Side-chain replacements in a minibinder against a bacterial PIN-domain toxin

The target is the PIN-domain toxin of a bacterial toxin-antitoxin system.

Target sequence: MIDLVLDANVALDWFLPSEVGIAYSAPLADAVSKGQVRFHVPLHFDVEVCGQLVKTHRRKPEPYSKKWLDTCLDTLDVLPVDTHAIGVNFKVLGDLASAYGLTVYDVPYFHLARMLGIPIASRDRGIIAACKSWNMVHWQPSV

Starting binder sequence: MRRRGGYKMSERLERMKEKVKEKGKDSVREIVRSVDDEEERYAKIFNLAIDLLEEEGEDGSIDVLEAIPFMEFFIEVAREEEAERRRRR

All structures and outcomes here come from computational prediction, and none reflects a measured affinity.

Round 1 alters the starting binder, which is the first template, with arginine in place of both Glu39 and Tyr42, isoleucine in place of Glu40 and leucine in place of Phe46. The set is predicted to be deleterious. In the binder's second helix, Arg39 loses the salt bridge to target Arg59 and the hydrogen bond to target Tyr64. Leu46 touches target Phe15 and Pro17 but misses Trp68 and Cys72, which the larger ring reached. These losses may outweigh a new hydrogen bond from Arg42 to the target's Pro17 backbone.

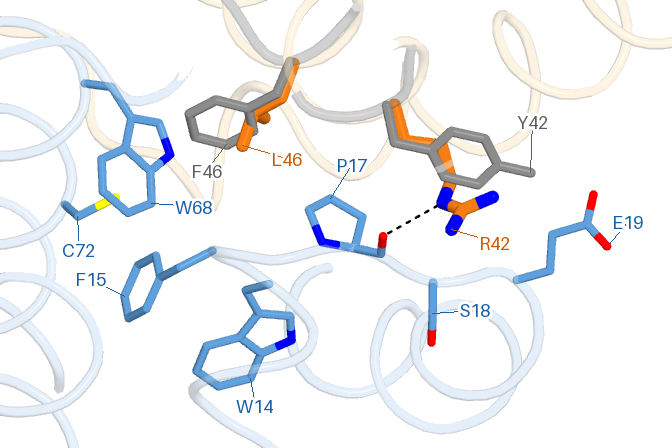
Leucine in place of Phe46 and arginine in place of Tyr42 near target Pro17, Ser18 and Trp68, with old side chains gray, new ones orange and target residues blue. The close-ups each come from a single predicted structure, whose polar contacts are dashed; the text counts only contacts that most of the models share.

Round 2 puts serine in place of Arg4, histidine in place of Asp37, glutamine in place of Asp63 and leucine in place of Glu72, and the predicted effect is damaging. Leu72 preserves packing against target Ile22 and Ala26, while positions 4 and 63 had little contact to lose. A plausible cost is the salt bridge to target Lys60, which His37 does not form.

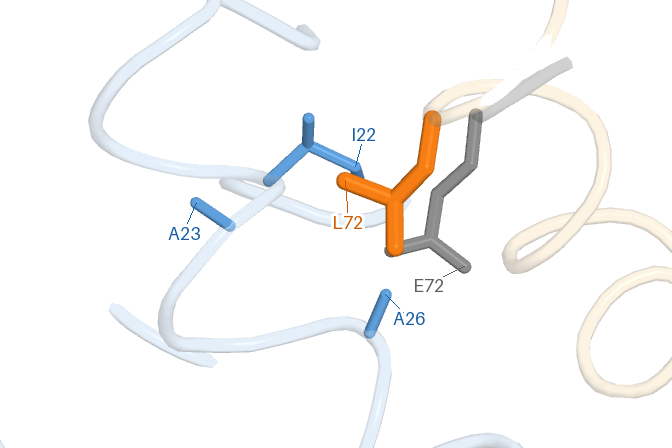
Leucine in place of Glu72 beside target Ile22, Ala23 and Ala26.

Round 3 combines threonine in place of Met1, tyrosine in place of Arg2, methionine in place of Glu39 and asparagine in place of Ile75. This is predicted to be severely deleterious. No reliable binding arrangement emerges, so the loss cannot be traced. In the template, Glu39 pairs with target Arg59, and Ile75 rests against target Glu19 and Ile22.

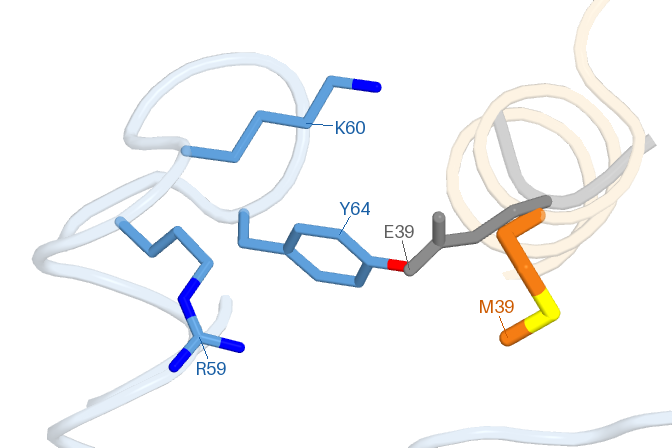
Methionine in place of Glu39, with target Arg59, Lys60 and Tyr64.

With isoleucine in place of Glu40 and phenylalanine in place of Ile68, round 4 is predicted to be damaging. Ile40 still meets target Pro63. Phe68, in the third helix, retains target Trp14, Ile22, Ala26 and Ala29 and adds Asp13 and Pro17, so broader contact does not ensure a better design. The binder's salt bridge to target Lys60 passes from Asp37 to Glu39.

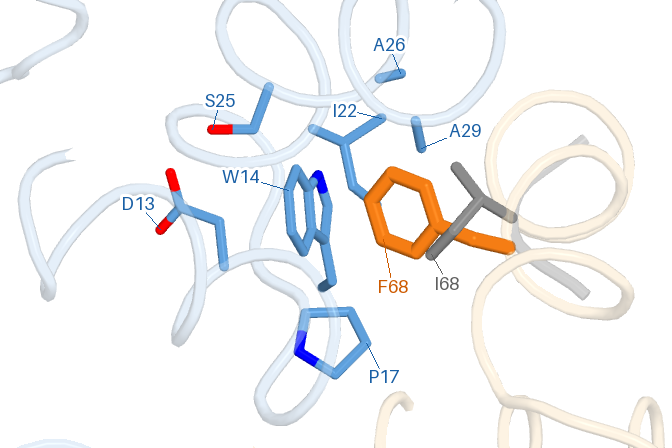
Phenylalanine in place of Ile68 among target Trp14, Ile22, Ala26 and Ala29.

Round 5 introduces only lysine in place of Asp63, which is predicted to be beneficial and enters the template. Both side chains merely graze the target near Thr75. However, binder Ser61 in the same loop now hydrogen-bonds to target Thr75 and packs against Val78, while binder Val64 gives up its backbone bond to Thr75. Removing a negative charge near target Asp74 and Asp77 may let the loop settle more favorably.

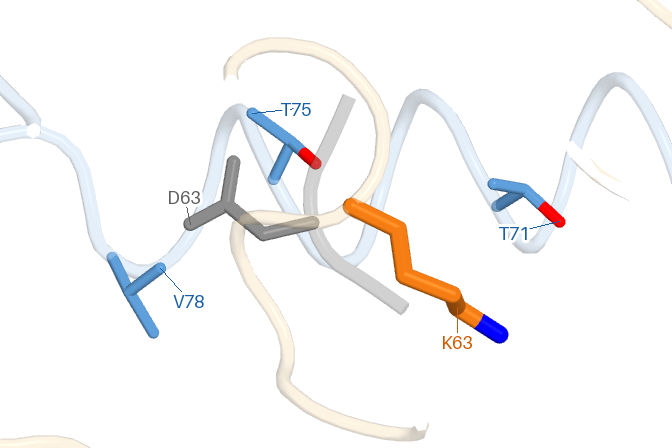
Lysine in place of Asp63 near target Thr71, Thr75 and Val78.

In round 6, tyrosine in place of Glu39 and glutamine in place of Glu54 are together predicted to be strongly deleterious. Tyr39 loses the polar links to target Arg59 and Tyr64, and Gln54 reduces a salt bridge with target Lys67 to a hydrogen bond. Binder Ser61 also loses its bonds to target Thr75. Neutralizing two acids that face basic residues is a likely cause.

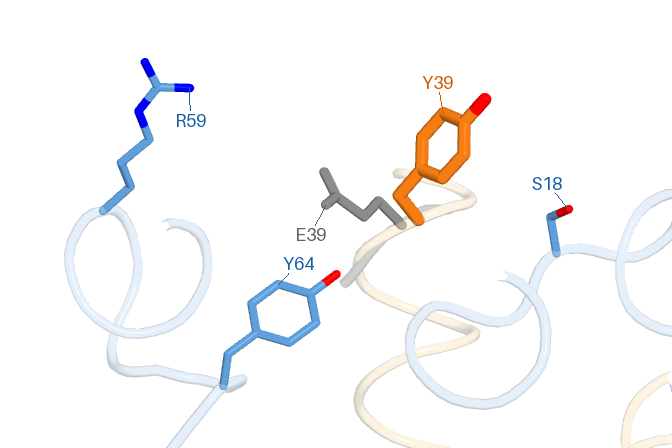
Tyrosine in place of Glu39 near target Ser18, Arg59 and Tyr64.

Round 7 pairs tyrosine in place of Arg2 with glutamate in place of Leu65, a combination predicted to be highly damaging. Tyr2 gains a backbone hydrogen bond to target Thr83, but Glu65 abandons the packing that leucine made with target Trp14, Ala29, Val32 and Thr75. This largely nonpolar patch probably rejects a charge that would be costly to bury.

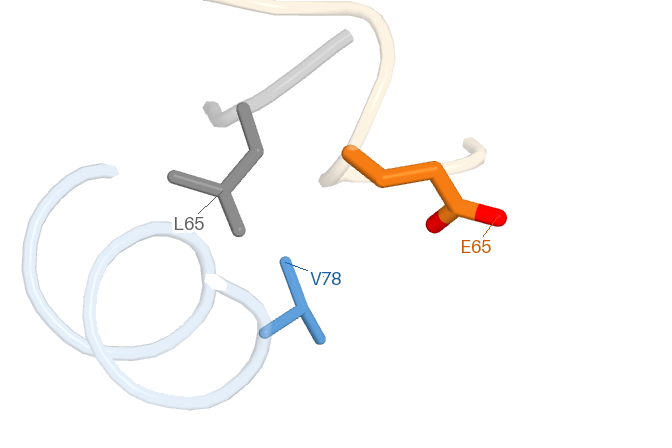
Glutamate in place of Leu65 near target Val78, with the old binder superimposed on the new pose.

Threonine in place of Ser34, the sole replacement of round 8, is predicted to be neutral. Neither residue at this first-helix position makes lasting contact with the target, and the template keeps serine.

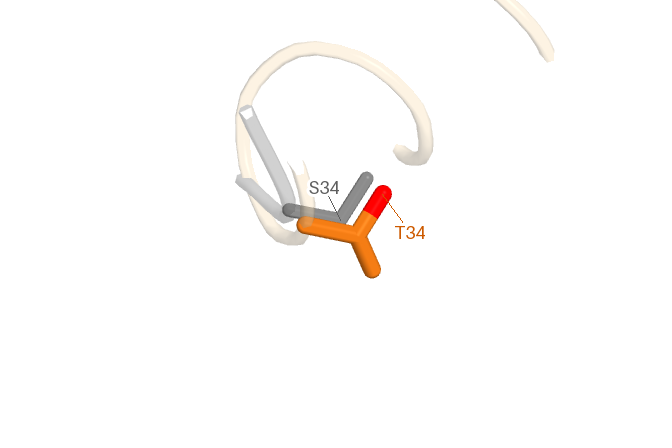
Threonine in place of Ser34, with no target residue close enough to show.

Round 9 tests alanine in place of Gly5 and arginine in place of Lys44, and both together are predicted to be tolerated. Ala5 brushes target Val78 and Leu79, Arg44 packs more fully against target Pro63, and binder Glu40 gains a salt bridge to target Lys60. These additions bring no clear advantage, and the template stands.

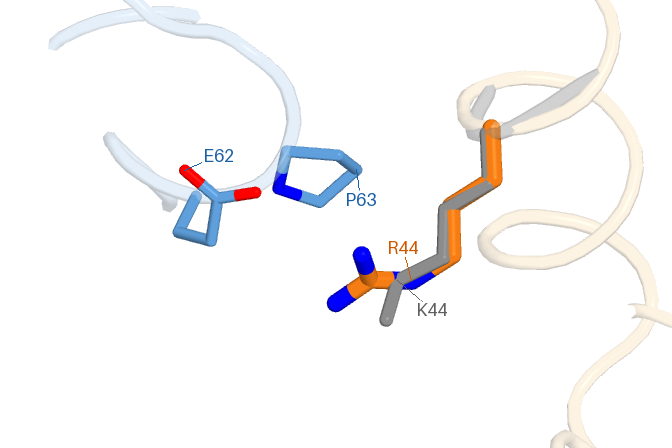
Arginine in place of Lys44 beside target Glu62 and Pro63.

Round 10 brings glutamine in place of Lys8, phenylalanine in place of Glu40, aspartate in place of Glu72 and histidine in place of Ile75. The prediction is that they are deleterious. Phe40 packs against target Glu62 and Pro63, but Asp72 leaves target Ile22 and Ala26, and His75 leaves target Glu19. Binder Glu39 also trades target Arg59 and Tyr64 for Lys60. Weaker packing along the third helix may contribute.

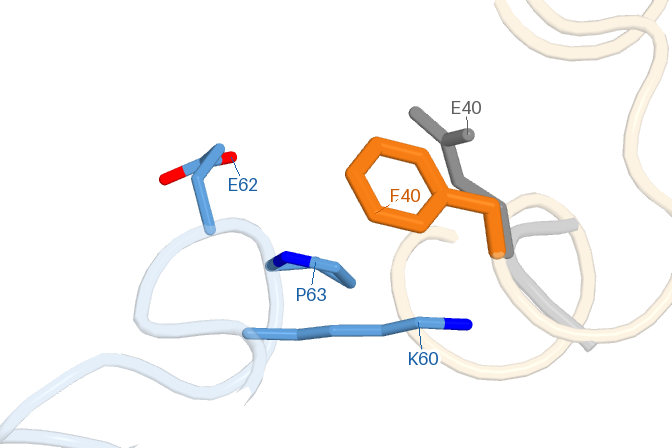
Phenylalanine in place of Glu40 near target Lys60, Glu62 and Pro63.

Round 11 sets arginine in place of Lys44, glycine in place of Asp59, phenylalanine in place of Leu65 and lysine in place of Arg79. The group is predicted to be advantageous and becomes part of the template. Phe65 keeps a hydrophobic side chain against target Ala29, Val32 and Thr75, Lys79 preserves the salt bridge to target Glu19, and Arg44 packs against target Pro63. Gly59 stays out of contact. The binder shifts, bringing its Tyr42 onto target Pro17 and its Lys63 onto target Val78 while loosening contacts with target Thr71 and Cys72. No single replacement can be credited.

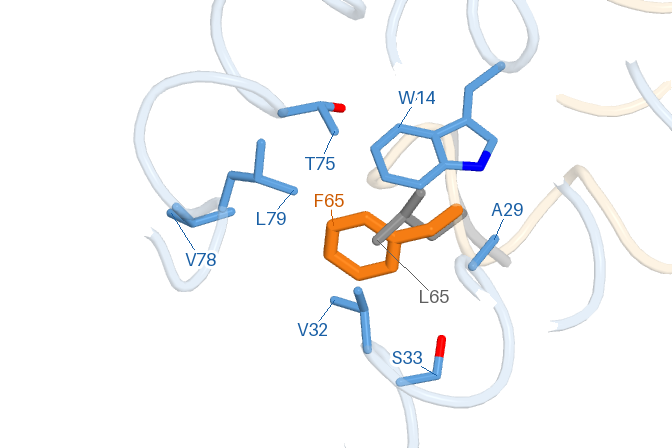
Phenylalanine in place of Leu65 among target Trp14, Ala29, Val32 and Thr75.

Aspartate in place of both Glu39 and Glu72 is predicted to be damaging in round 12. Asp39 loses the hydrogen bond to target Tyr64, and Asp72 only skims target Ile22 and Ala26. Since charge is conserved, the shorter reach of aspartate is the likely explanation.

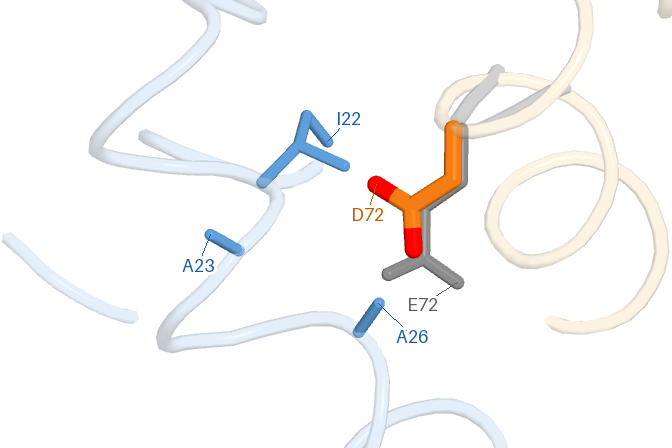
Aspartate in place of Glu72 near target Ile22, Ala23 and Ala26.

Round 13 has aspartate in place of Glu39, alanine in place of Glu54, and isoleucine in place of both Val64 and Phe65. It is predicted to be markedly deleterious. Asp39 again misses the bond to target Tyr64, and Ala54 cannot pair with target Lys67. Ile64 loses target Trp14, whereas Ile65 gains it along with Leu79. The hydrophobic packing largely survives, which points toward the lost polar contacts.

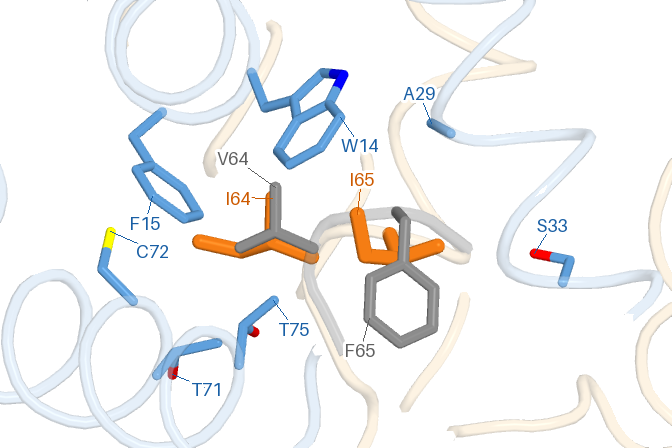
Isoleucine in place of Val64 and Phe65 near target Trp14, Phe15, Ala29 and Thr75.

For round 14, tyrosine in place of Glu40 and leucine in place of Glu54 are predicted to be damaging. Tyr40 packs against target Pro63 as glutamate did, but Leu54 forfeits the salt bridge to target Lys67. That loss may matter more than the contacts that the binder's N-terminus gains with target Asp82, Thr83 and His84.

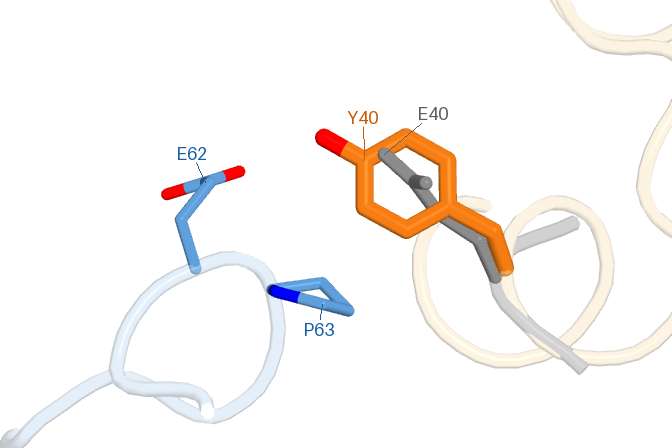
Tyrosine in place of Glu40 beside target Glu62 and Pro63.

Round 15 uses tryptophan in place of Arg44, lysine in place of both Phe65 and Ile75, and serine in place of Glu66. The predicted result is severely damaging. The complex is too uncertain for its contacts to be read. Charging two hydrophobic interface positions is a plausible cause, consistent with glutamate at position 65 in round 7.

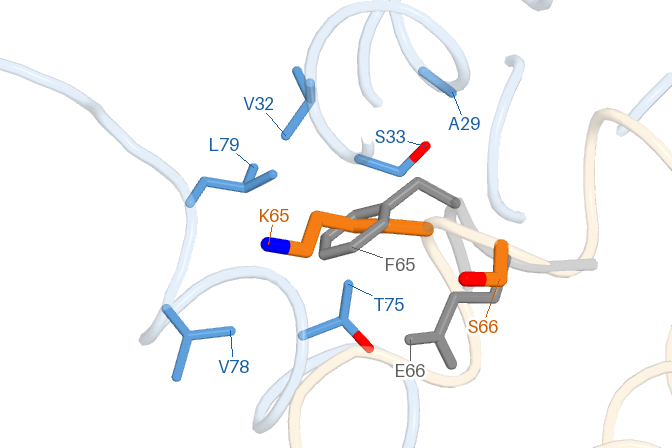
Lysine in place of Phe65 and serine in place of Glu66, with target Ala29, Val32 and Ser33.

Round 16 tests phenylalanine in place of Ile68 alone, and it is predicted to be deleterious. The ring keeps target Trp14, Ala26 and Ala29 and adds Ile22, but binder Ile75, farther along the helix, loses target Glu19. Together with round 4, this suggests that the ring is too bulky for the helix to seat well.

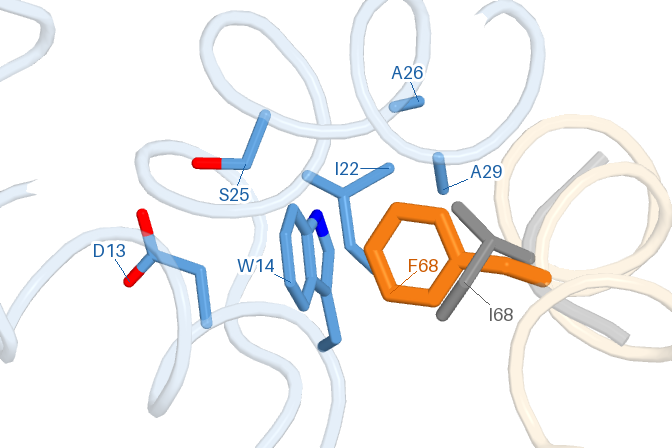
Phenylalanine in place of Ile68 against target Trp14, Ile22, Ala26 and Ala29.

Round 17 places methionine in place of both Glu39 and Asn47, lysine in place of Ser61 and phenylalanine in place of Met71. The net effect is predicted to be neutral, so the template is retained. Hydrogen bonds to target Tyr64 and the Pro63 backbone give way to packing, of Met39 against target Ser18 and Met47 against target Pro63 and Trp68. Phe71 extends from target Pro17 to Ser18 and Ile22, and the binder shifts. New nonpolar contacts may offset the lost bonds.

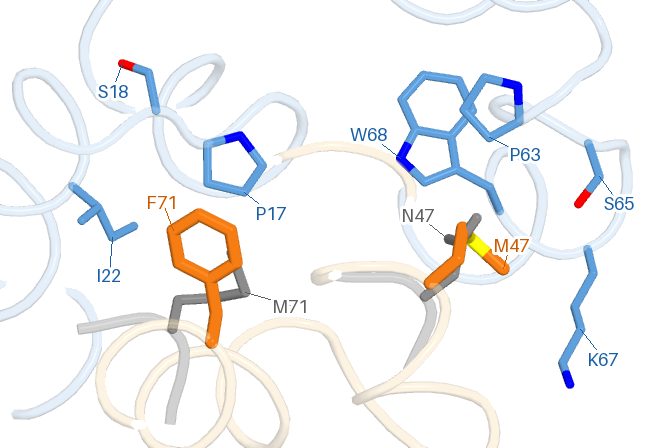
Phenylalanine in place of Met71 and methionine in place of Asn47 near target Pro17, Ile22, Pro63 and Trp68.

In round 18, aspartate in place of Glu66 and isoleucine in place of Met71 are predicted to be beneficial, and both are kept. Asp66 lightly touches target Ser33, and Ile71 maintains the packing against target Pro17. Binder Phe46 gains target Phe15, binder Ile50 regains target Thr71, and binder Glu38 no longer sits close to the like-charged target Glu19. Despite minor packing losses at binder Val64 and Ile75, this resettling may explain the improvement.

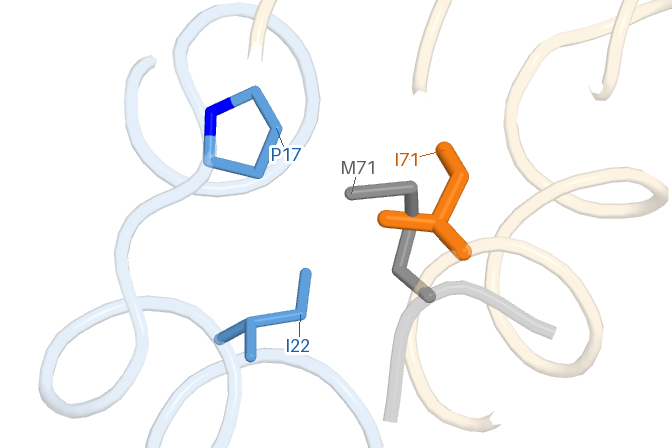
Isoleucine in place of Met71 beside target Pro17 and Ile22.

The best design carries the replacements from rounds 5, 11 and 18. It is predicted to be far better than the starting binder, with a confidently modelled interface.

Final binder sequence: MRRRGGYKMSERLERMKEKVKEKGKDSVREIVRSVDDEEERYARIFNLAIDLLEEEGEGGSIKVFDAIPFIEFFIEVAKEEEAERRRRR

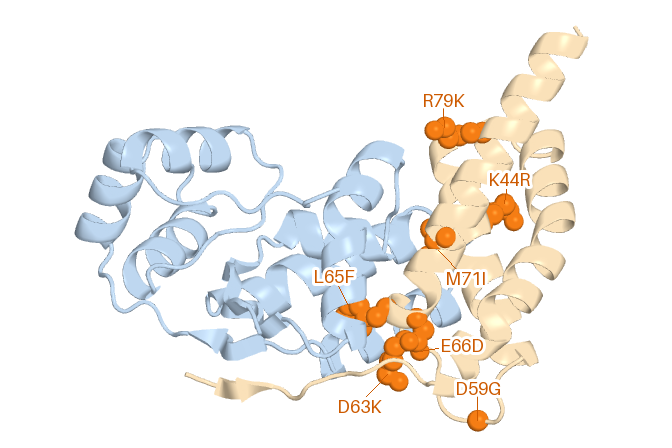
The final complex, with the target pale blue, the binder pale orange and side chains that differ from the start as orange spheres.

The predictions favor a hydrophobic center formed by binder Phe46, Val64, Phe65, Ile68 and Ile71, covering target Trp14, Phe15, Pro17, Ala29, Val32 and Trp68. Position 65 suits leucine or phenylalanine, position 68 prefers isoleucine to phenylalanine, and position 63 prefers lysine to aspartate. Around this center, they favor binder acids at 51 and 54 for target Lys67, a base at 79 for target Glu19, and glutamate at 39 for target Arg59 and Tyr64, although methionine there is tolerated alongside other changes. The final model also pairs the binder's N-terminal strand with target Val81 and Thr83, a feature no round isolates. On evidence mostly from combined replacements, the changes to avoid are charge at 65, polar residues at 75, loss of the acid at 54, and shortening of the glutamates at 39 and 72.